# Mutating a minibinder against the putative acetyltransferase YjaB

The starting design was a 64-residue minibinder with two helices and a short strand. The strand paired with the target's edge strand, the second helix lay across both hydrophobic and charged surfaces, and the first helix rested on a neighboring loop. The target was the putative N-acetyltransferase YjaB from Limimaricola.

Target sequence: MTGPLKVETIPEAAIIPLASLWHDGWHEAHDHLVPSYDAATRSRGRFADRLRREHPSGRMVRLEDRPVGLCLTSGAEISQLFVDVTARRLGVGRVLLADVERHIALSGHDEASLTVVQGNDQARGFYERHGWRRDGLTTIEIKHGSRSAVLYLWRFAKTVMC

Starting binder: SDDEEEVLRMYEEFVRYVKKRYPGLQVVFLDENGKANGYLSMTAEEFKELIQLVLDKIDEVAAQ

A model of the two together, with the target as the first chain:
Amino acid sequence: MTGPLKVETIPEAAIIPLASLWHDGWHEAHDHLVPSYDAATRSRGRFADRLRREHPSGRMVRLEDRPVGLCLTSGAEISQLFVDVTARRLGVGRVLLADVERHIALSGHDEASLTVVQGNDQARGFYERHGWRRDGLTTIEIKHGSRSAVLYLWRFAKTVMC
Amino acid sequence: SDDEEEVLRMYEEFVRYVKKRYPGLQVVFLDENGKANGYLSMTAEEFKELIQLVLDKIDEVAAQ
Repeated sequence: MTGPLKVETIPEAAIIPLASLWHDGWHEAHDHLVPSYDAATRSRGRFADRLRREHPSGRMVRLEDRPVGLCLTSGAEISQLFVDVTARRLGVGRVLLADVERHIALSGHDEASLTVVQGNDQARGFYERHGWRRDGLTTIEIKHGSRSAVLYLWRFAKTVMC
Repeated sequence: SDDEEEVLRMYEEFVRYVKKRYPGLQVVFLDENGKANGYLSMTAEEFKELIQLVLDKIDEVAAQ
């Protein structure tokens, strides 16, 4: 049925295969929905560039030897959680989340946090099932020159004690 | 102007995407004075670059 799930810090050697996995999953999920100008900019190289910057603070999961998920963090905040569609319902998300919560706690934080775009009910359900609670509505200001956009997000938090 | 028409088309496409993908998500474009509807005073190039940053951020904070 399933082999063992192995969680590890994202090594440099995994960047290209993870970028391909993330790229393919993104396009499978979004190509029929996004504006044409957005889809064209989502290259494998772009996903790889982000992983090159962030992999030392990230975790990944292998199912046997196959990469099937990743999680990126910044301090006590989870900034990305991706699970390959072919490995959905195998507990990859739960295993990654538990691992990252433990990692955040061991780094000295009392509380982990994340943000989810308002209206993402699938993500809300996943985090709530794993003991996370909505801790409010927050905003992010995205600036470009003298102009900006404000994005409204659900904030989730969980106490992560050692 | 041609910029204004292009900005409005891009804005409408962005709103349609957001409403379909994340019903209830609020995105507000601010002018230099912090007032809403900031996209109306932007060039098409400025707005395209800002929208791309917004779409990138949405993807960063969206869980699977």

All structures and binding effects here came from a prediction model, not from laboratory tests. Each design was compared with its parent, the best design up to that point. Mutated residues are always the binder's, and the partners they touch are the target's.

## Y22S, D56E, V61W and A62Y

Loop residues Y22 and V61 packed on target V117/N120 and L153, respectively. D56, in the second helix, formed salt bridges with R42 and R46, while A62 grazed Q80 and N120. Our calculations indicated that these mutations disfavored complex formation. No reliable pose emerged, leaving the cause open.

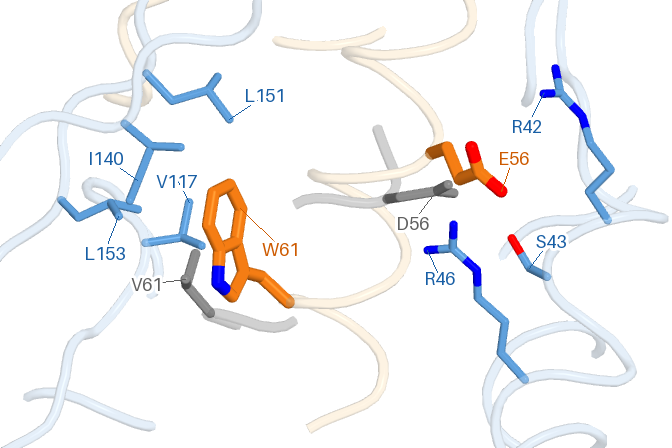
V61W and D56E near target R42, R46 and L153, with old side chains gray, new ones orange and target residues blue. Here and below, any dashes link polar atoms that lie close in one sampled model; the discussion ignores those that don't recur across predictions.

## L30V and L50R

Strand residue L30 paired with the backbone of target S148 and touched V150. In the second helix, L50 nestled against I142, H144, S148 and A149. For predicted binding, the pair was very harmful. The pose was uncertain, but a charged arginine plausibly suited that largely nonpolar patch poorly.

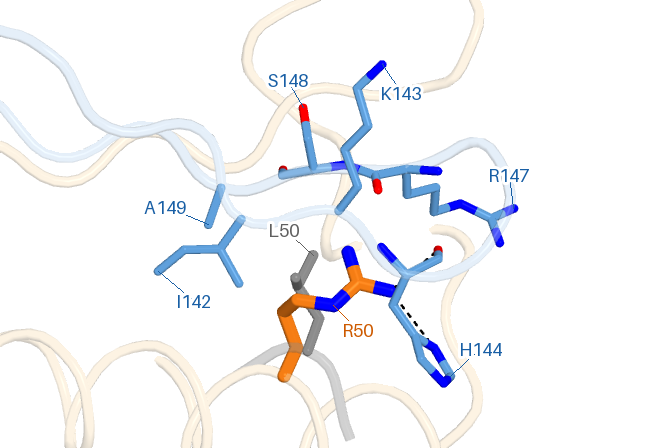
L50R near target I142, H144, S148 and A149.

## V7I, Y11L, L50F and L53E

V7 and Y11, in the first helix, had no lasting target contacts. L53 shared target I142 and H144 with L50. Under these mutations, predicted affinity held about steady, and the parent stayed. F50 traded I142 for R147, and E53 hydrogen-bonded to H144, perhaps offsetting lost packing.

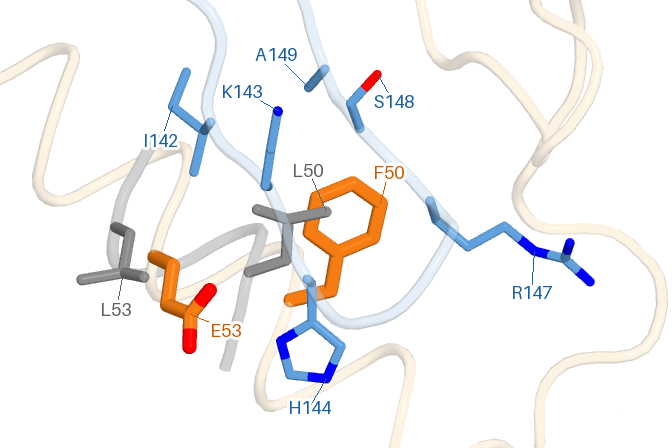
L50F and L53E near target I142, H144 and R147.

## Q26A and L50F

Loop residue Q26 packed on target Y152 and bonded to it backbone to backbone, while L50 occupied the I142 patch. With both replaced, affinity was expected to decrease sharply, and the binder found no dependable pose. L50F had just been tolerated, which cast suspicion on Q26A, though the accompanying mutations differed.

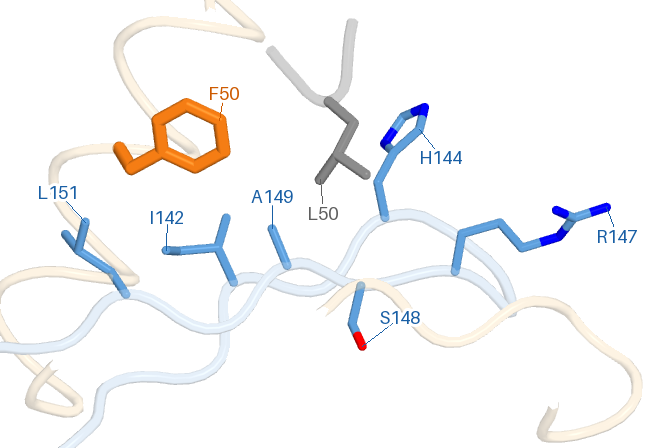
L50F overlaid on the parent's pose near target I142, H144 and A149.

## Q26V and L30K

Q26 and L30 made backbone bonds to target Y152 and S148. Carrying these mutations, the binder was predicted to attach more firmly, and it became the parent. Both bonds survived, and binder V27 and V28 gained packing on L151 and Y152. Valine favors extended backbones, which may have helped the pairing, but neither mutation was tested alone.

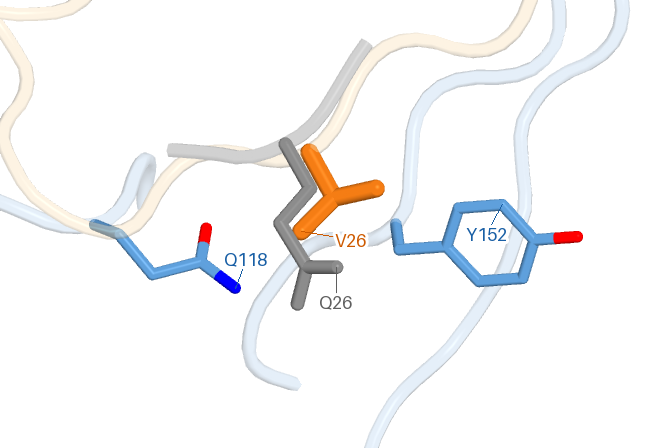
Q26V beside target Q118 and Y152.

## Y17N, V27K, D31E and E49A

Y17, in the first helix, covered target L33, V34 and P35, and E49, in the second, hydrogen-bonded to H144. In the loops, V27 touched L151 and D31 brushed S146 and R147. This variant's computed affinity fell far below the parent's. Its pose was unresolved, though losing both an aromatic cover and a hydrogen bond could have been costly.

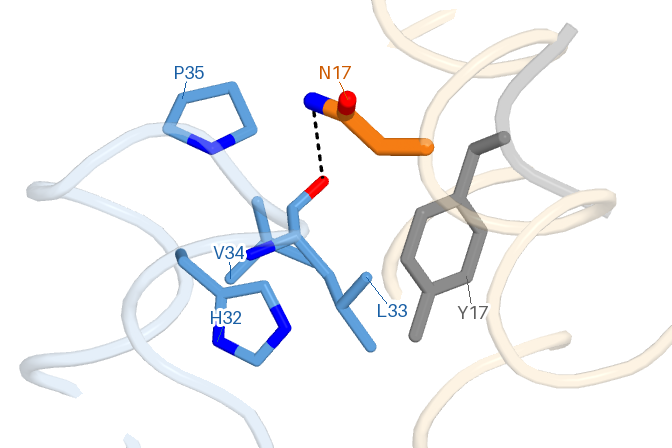
Y17N beside target L33, V34 and P35.

## F14I, Y22L, L50I and A63Q

F14, in the first helix, made a backbone hydrogen bond with target Y37. Y22 touched V117, L50 touched H144 and S148, and tail residue A63 lay loosely near Q80. Our calculations indicated that the set strongly disfavored complex formation. Without a trustworthy pose, no single mutation could be blamed.

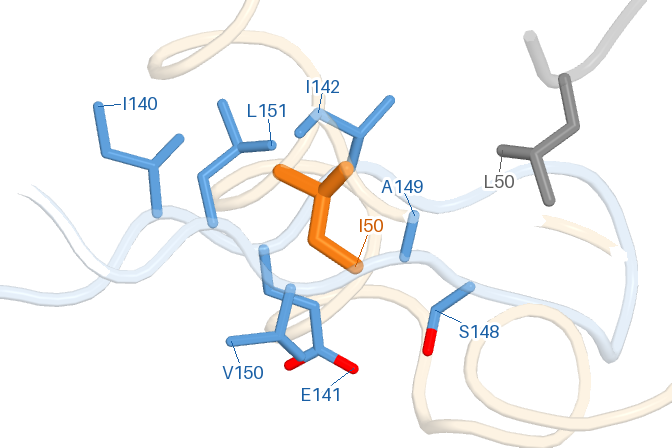
L50I overlaid on the parent's pose near target I142, S148 and A149.

## K48V and A62Q

K48, in the second helix, grazed target Y37. In the tail, A62 packed on V117, and its backbone bonded to N120. For modelled binding, the pair was harmful. V48 packed on Y37, but Q62 lost both contacts and only skimmed L81, suggesting that the larger side chain had displaced the tail.

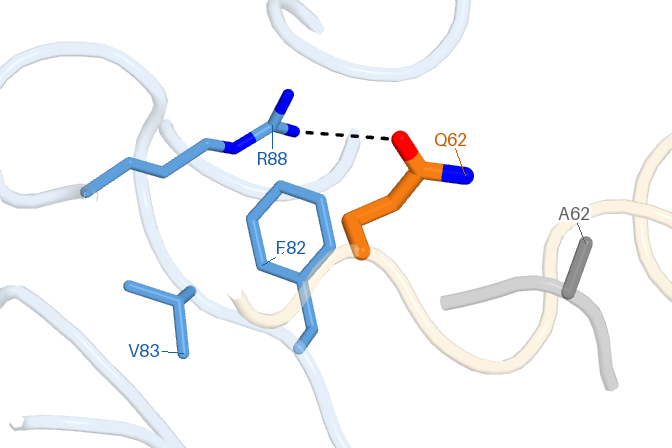
A62Q near target F82, V83 and R88, with the parent overlaid on the new pose.

## V7T and A63S

V7 had no steady partner, and A63 lightly touched target W22, Q80, L81 and F82. Under these mutations, predicted affinity went down. S63 gained a hydrogen bond to Q80, but the bond between binder G38 and target R147 disappeared. Threonine's poor helix propensity might have mattered, although the contacts gave no clear answer.

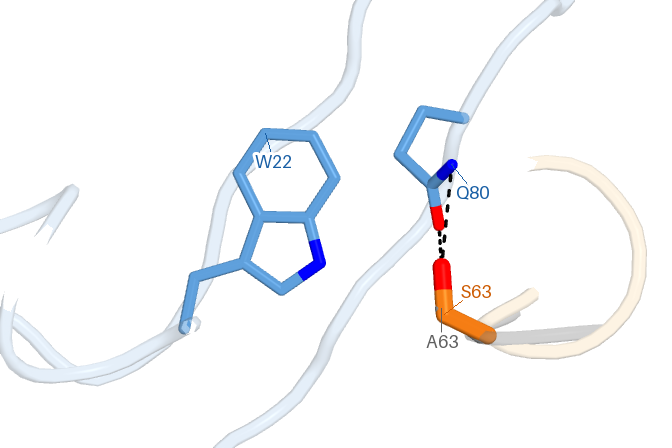
A63S near target W22 and Q80.

## M10L, K20E, L25H and A63S

In the first helix, M10's backbone bonded to target Y37, and K20 had no steady contact. Loop residue L25 packed on Q118, and A63 sat loosely near Q80. With these mutations, affinity was expected to increase, making this the new parent.

H25 reached V117, Q118, L151 and Y152 and hydrogen-bonded to Y152's backbone, while binder V26 lost its hold there. L10 packed on Y37, E20 packed on L33, and S63 bonded to Q80. Histidine's ability to both pack and bond was a plausible contributor, though it was not isolated.

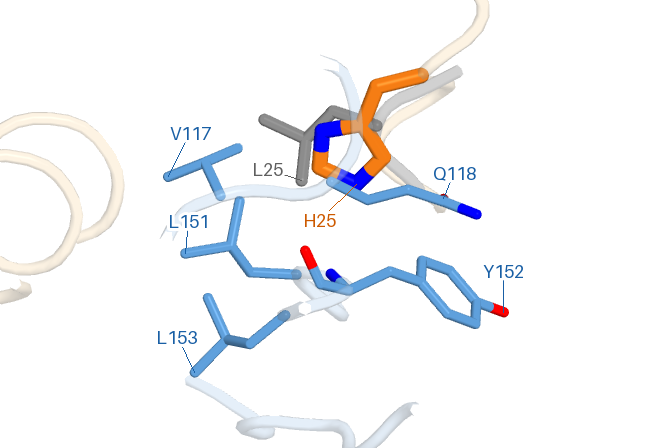
L25H among target V117, Q118, L151 and Y152.

## V27L, F29L, L55Y and S63T

V27 skimmed the target's edge strand, where F29 packed on A149. Helix residue L55 contacted P35, D38 and R42, and S63 bonded to Q80. Carrying these mutations, the binder was predicted to attach much less firmly. T63 gained bonds to T115 and Y127, while Y55 lost R42 and the first helix shed contacts with P35 to Y37. Perhaps the tail's gains came at that helix's expense.

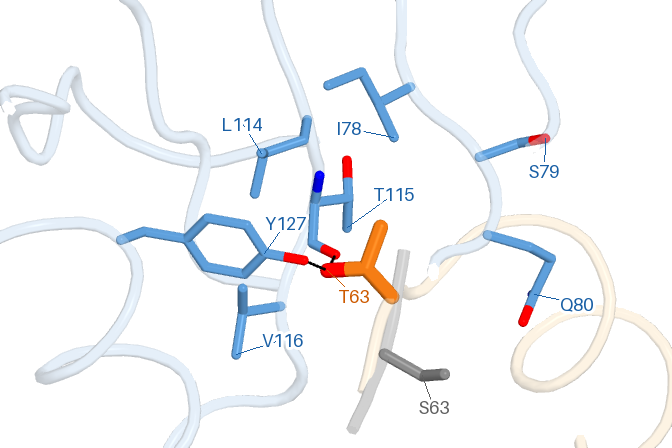
S63T near target Q80, T115 and Y127.

## Y17F and D59Q

Y17 lay on target L33 to P35. D59, late in the second helix, formed a salt bridge with R42 and backbone bonds with R50 and Q80. This variant's computed affinity dropped far below the parent's, with no credible pose. Removing a negative charge beside the target's arginines was a likely cause, though Y17 also lost its hydroxyl.

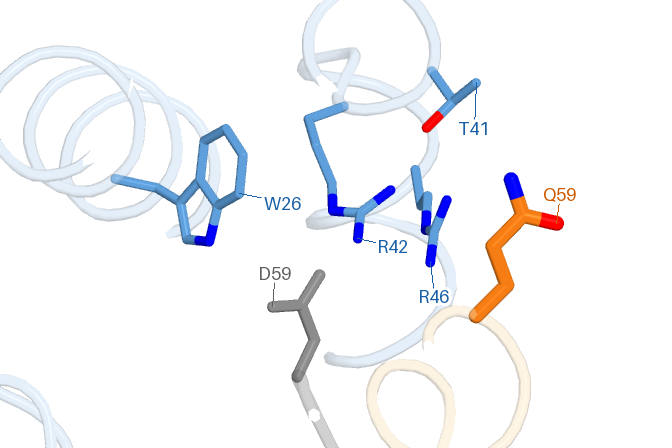
D59Q overlaid on the parent's pose near target W26, R42 and R46.

## F14Y, E20L, K30H and L53E

F14 brushed target P35 and Y37, E20 packed on L33, K30 paired with S148, and L53 touched I142 and H144. Our calculations indicated that these mutations strongly disfavored complex formation. H30 kept the strand pairing and E53 bonded to H144, but L20 drew away from L33 and binder H25 lost its bond to Y152. These modest shifts did not readily explain so large a drop.

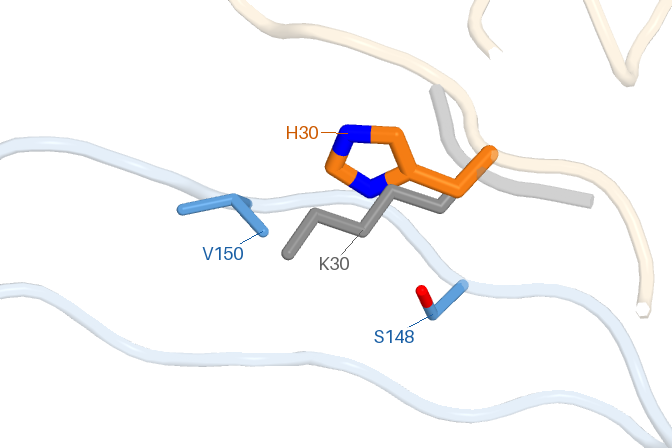
K30H beside target S148 and V150.

## D31N, G38R, L50V and V54F

Loop residues D31 and G38 grazed target R147, while L50 and V54 both packed on I142. For predicted binding, the combination was very harmful. No pose was convincing, but R38 might have repelled R147, and the resized helix residues might have fitted I142 poorly.

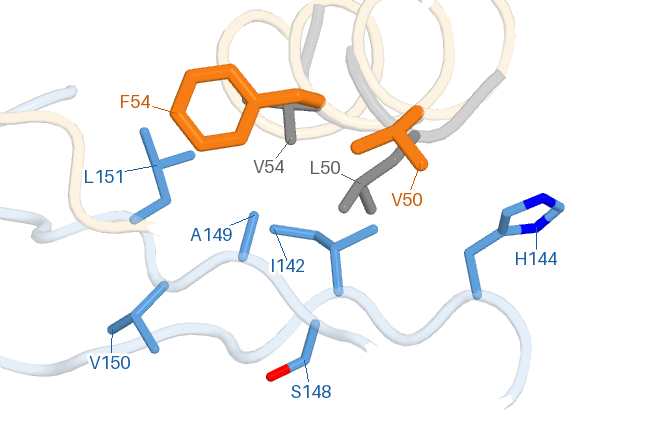
L50V and V54F overlaid on the parent's pose near target I142, H144 and A149.

## L40R and K48R

Loop residue L40 had no steady target contact, and K48 packed on target Y37. Under these mutations, predicted affinity went up, and the design became the parent. Neither arginine held a target contact, although binder Y17, K57 and V61 gained packing on H30, L151 and V117, respectively. The benefit was presumably indirect, perhaps from replacing a leucine with a more water-friendly residue.

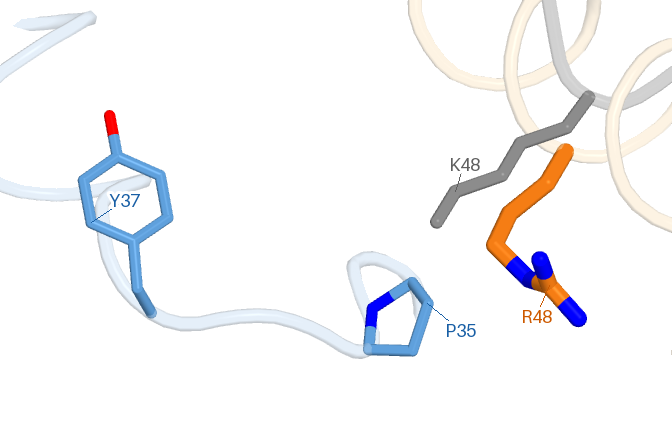
K48R near target P35 and Y37.

## V27M, F29S, D31F and E60H

V27, F29 and D31 ran along the target's edge strand, with F29 packing on A149. E60, ending the second helix, formed a salt bridge with R46. With all four replaced, affinity was expected to decrease. The pose shifted: positions 27, 29 and 31 took up backbone pairing, and H60 contacted Q80, L81 and Y127. The new register apparently did not repay losing the salt bridge and binder H25's grip on Y152.

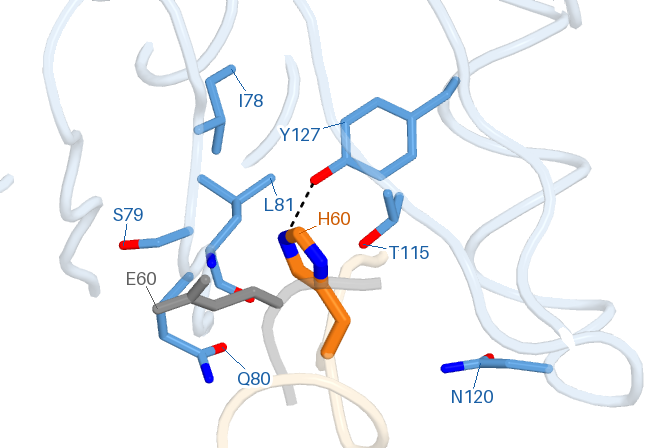
E60H near target Q80, L81 and Y127, with the parent overlaid on the new pose.

## E46D and D59N

E46, in the second helix, grazed target H144. D59 contacted W26, F47 and Q80 and formed a salt bridge with R46. Carrying these mutations, the binder was predicted to attach less firmly. D46 bonded to H144, but binder E49 lost its own bond there. N59 kept W26 and Q80 while losing F47 and the salt bridge, again suggesting that this position's charge mattered.

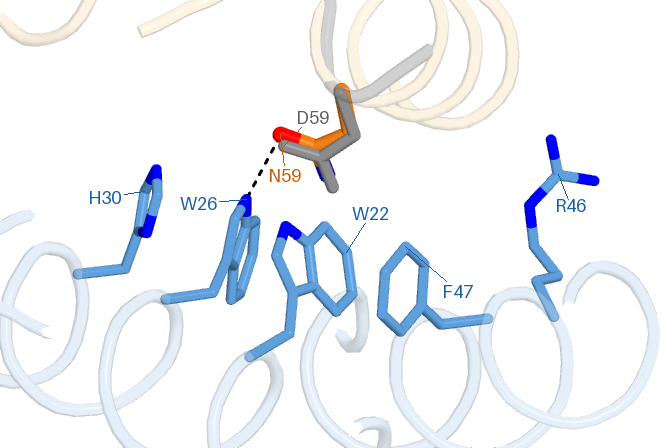
D59N near target W26, R46 and F47.

## Y22W, D31M, L53F and V54I

Y22 packed on target V117, G119 and N120, and D31 brushed S146 and R147. L53 lay on I142 and H144, with V54 loosely alongside. This variant's computed affinity was far below the parent's. The pose was uncertain, so crowding by the larger side chains remained only a guess.

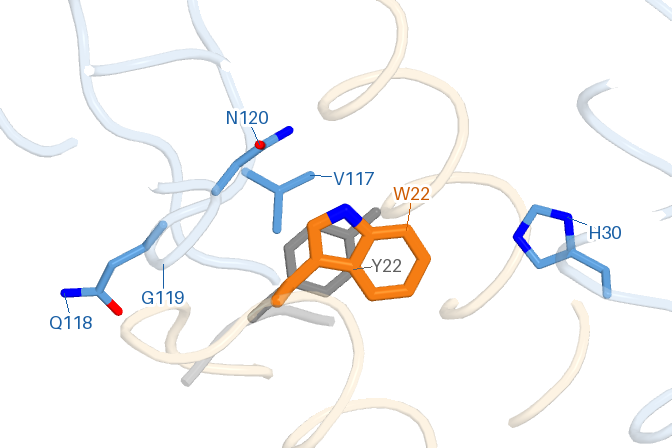
Y22W overlaid on the parent's pose near target V117, G119 and N120.

## The final design

The best design was the one that added L40R and K48R to Q26V, L30K, M10L, K20E, L25H and A63S. Its predicted binding was far better than the start's, and its interface was modelled confidently.

Final binder: SDDEEEVLRLYEEFVRYVKERYPGHVVVFKDENGKANGYRSMTAEEFRELIQLVLDKIDEVASQ

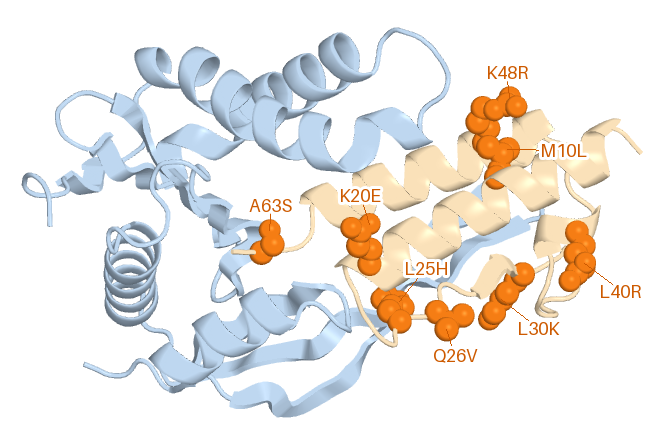
The final complex, with the target pale blue, the binder pale orange and mutated side chains as orange spheres.

## What this target wants

The predictions favored a strand whose backbone, at binder positions 28 and 30, paired with target V150 and S148. Nearby, histidine at 25 both packed and hydrogen-bonded around Q118 and Y152, and binder E32 and S41 held target R147.

They also favored acidic residues at binder 56, 59 and 60, facing target R42 and R46, and leucines at 50 and 53 over target I142 and H144. Binder I58 and V61 supplied nonpolar packing on target V117, and small A62 paired with T115. The tyrosines at 17 and 22 were never replaced in an improved design.

The changes to avoid, by these predictions, were neutralizing position 59 or 60, putting arginine or a β-branched residue at 50, and enlarging 62. Each came bundled with other mutations, so these remained inferences. Extra contacts alone were a poor guide, since several designs gained them and still lost predicted affinity.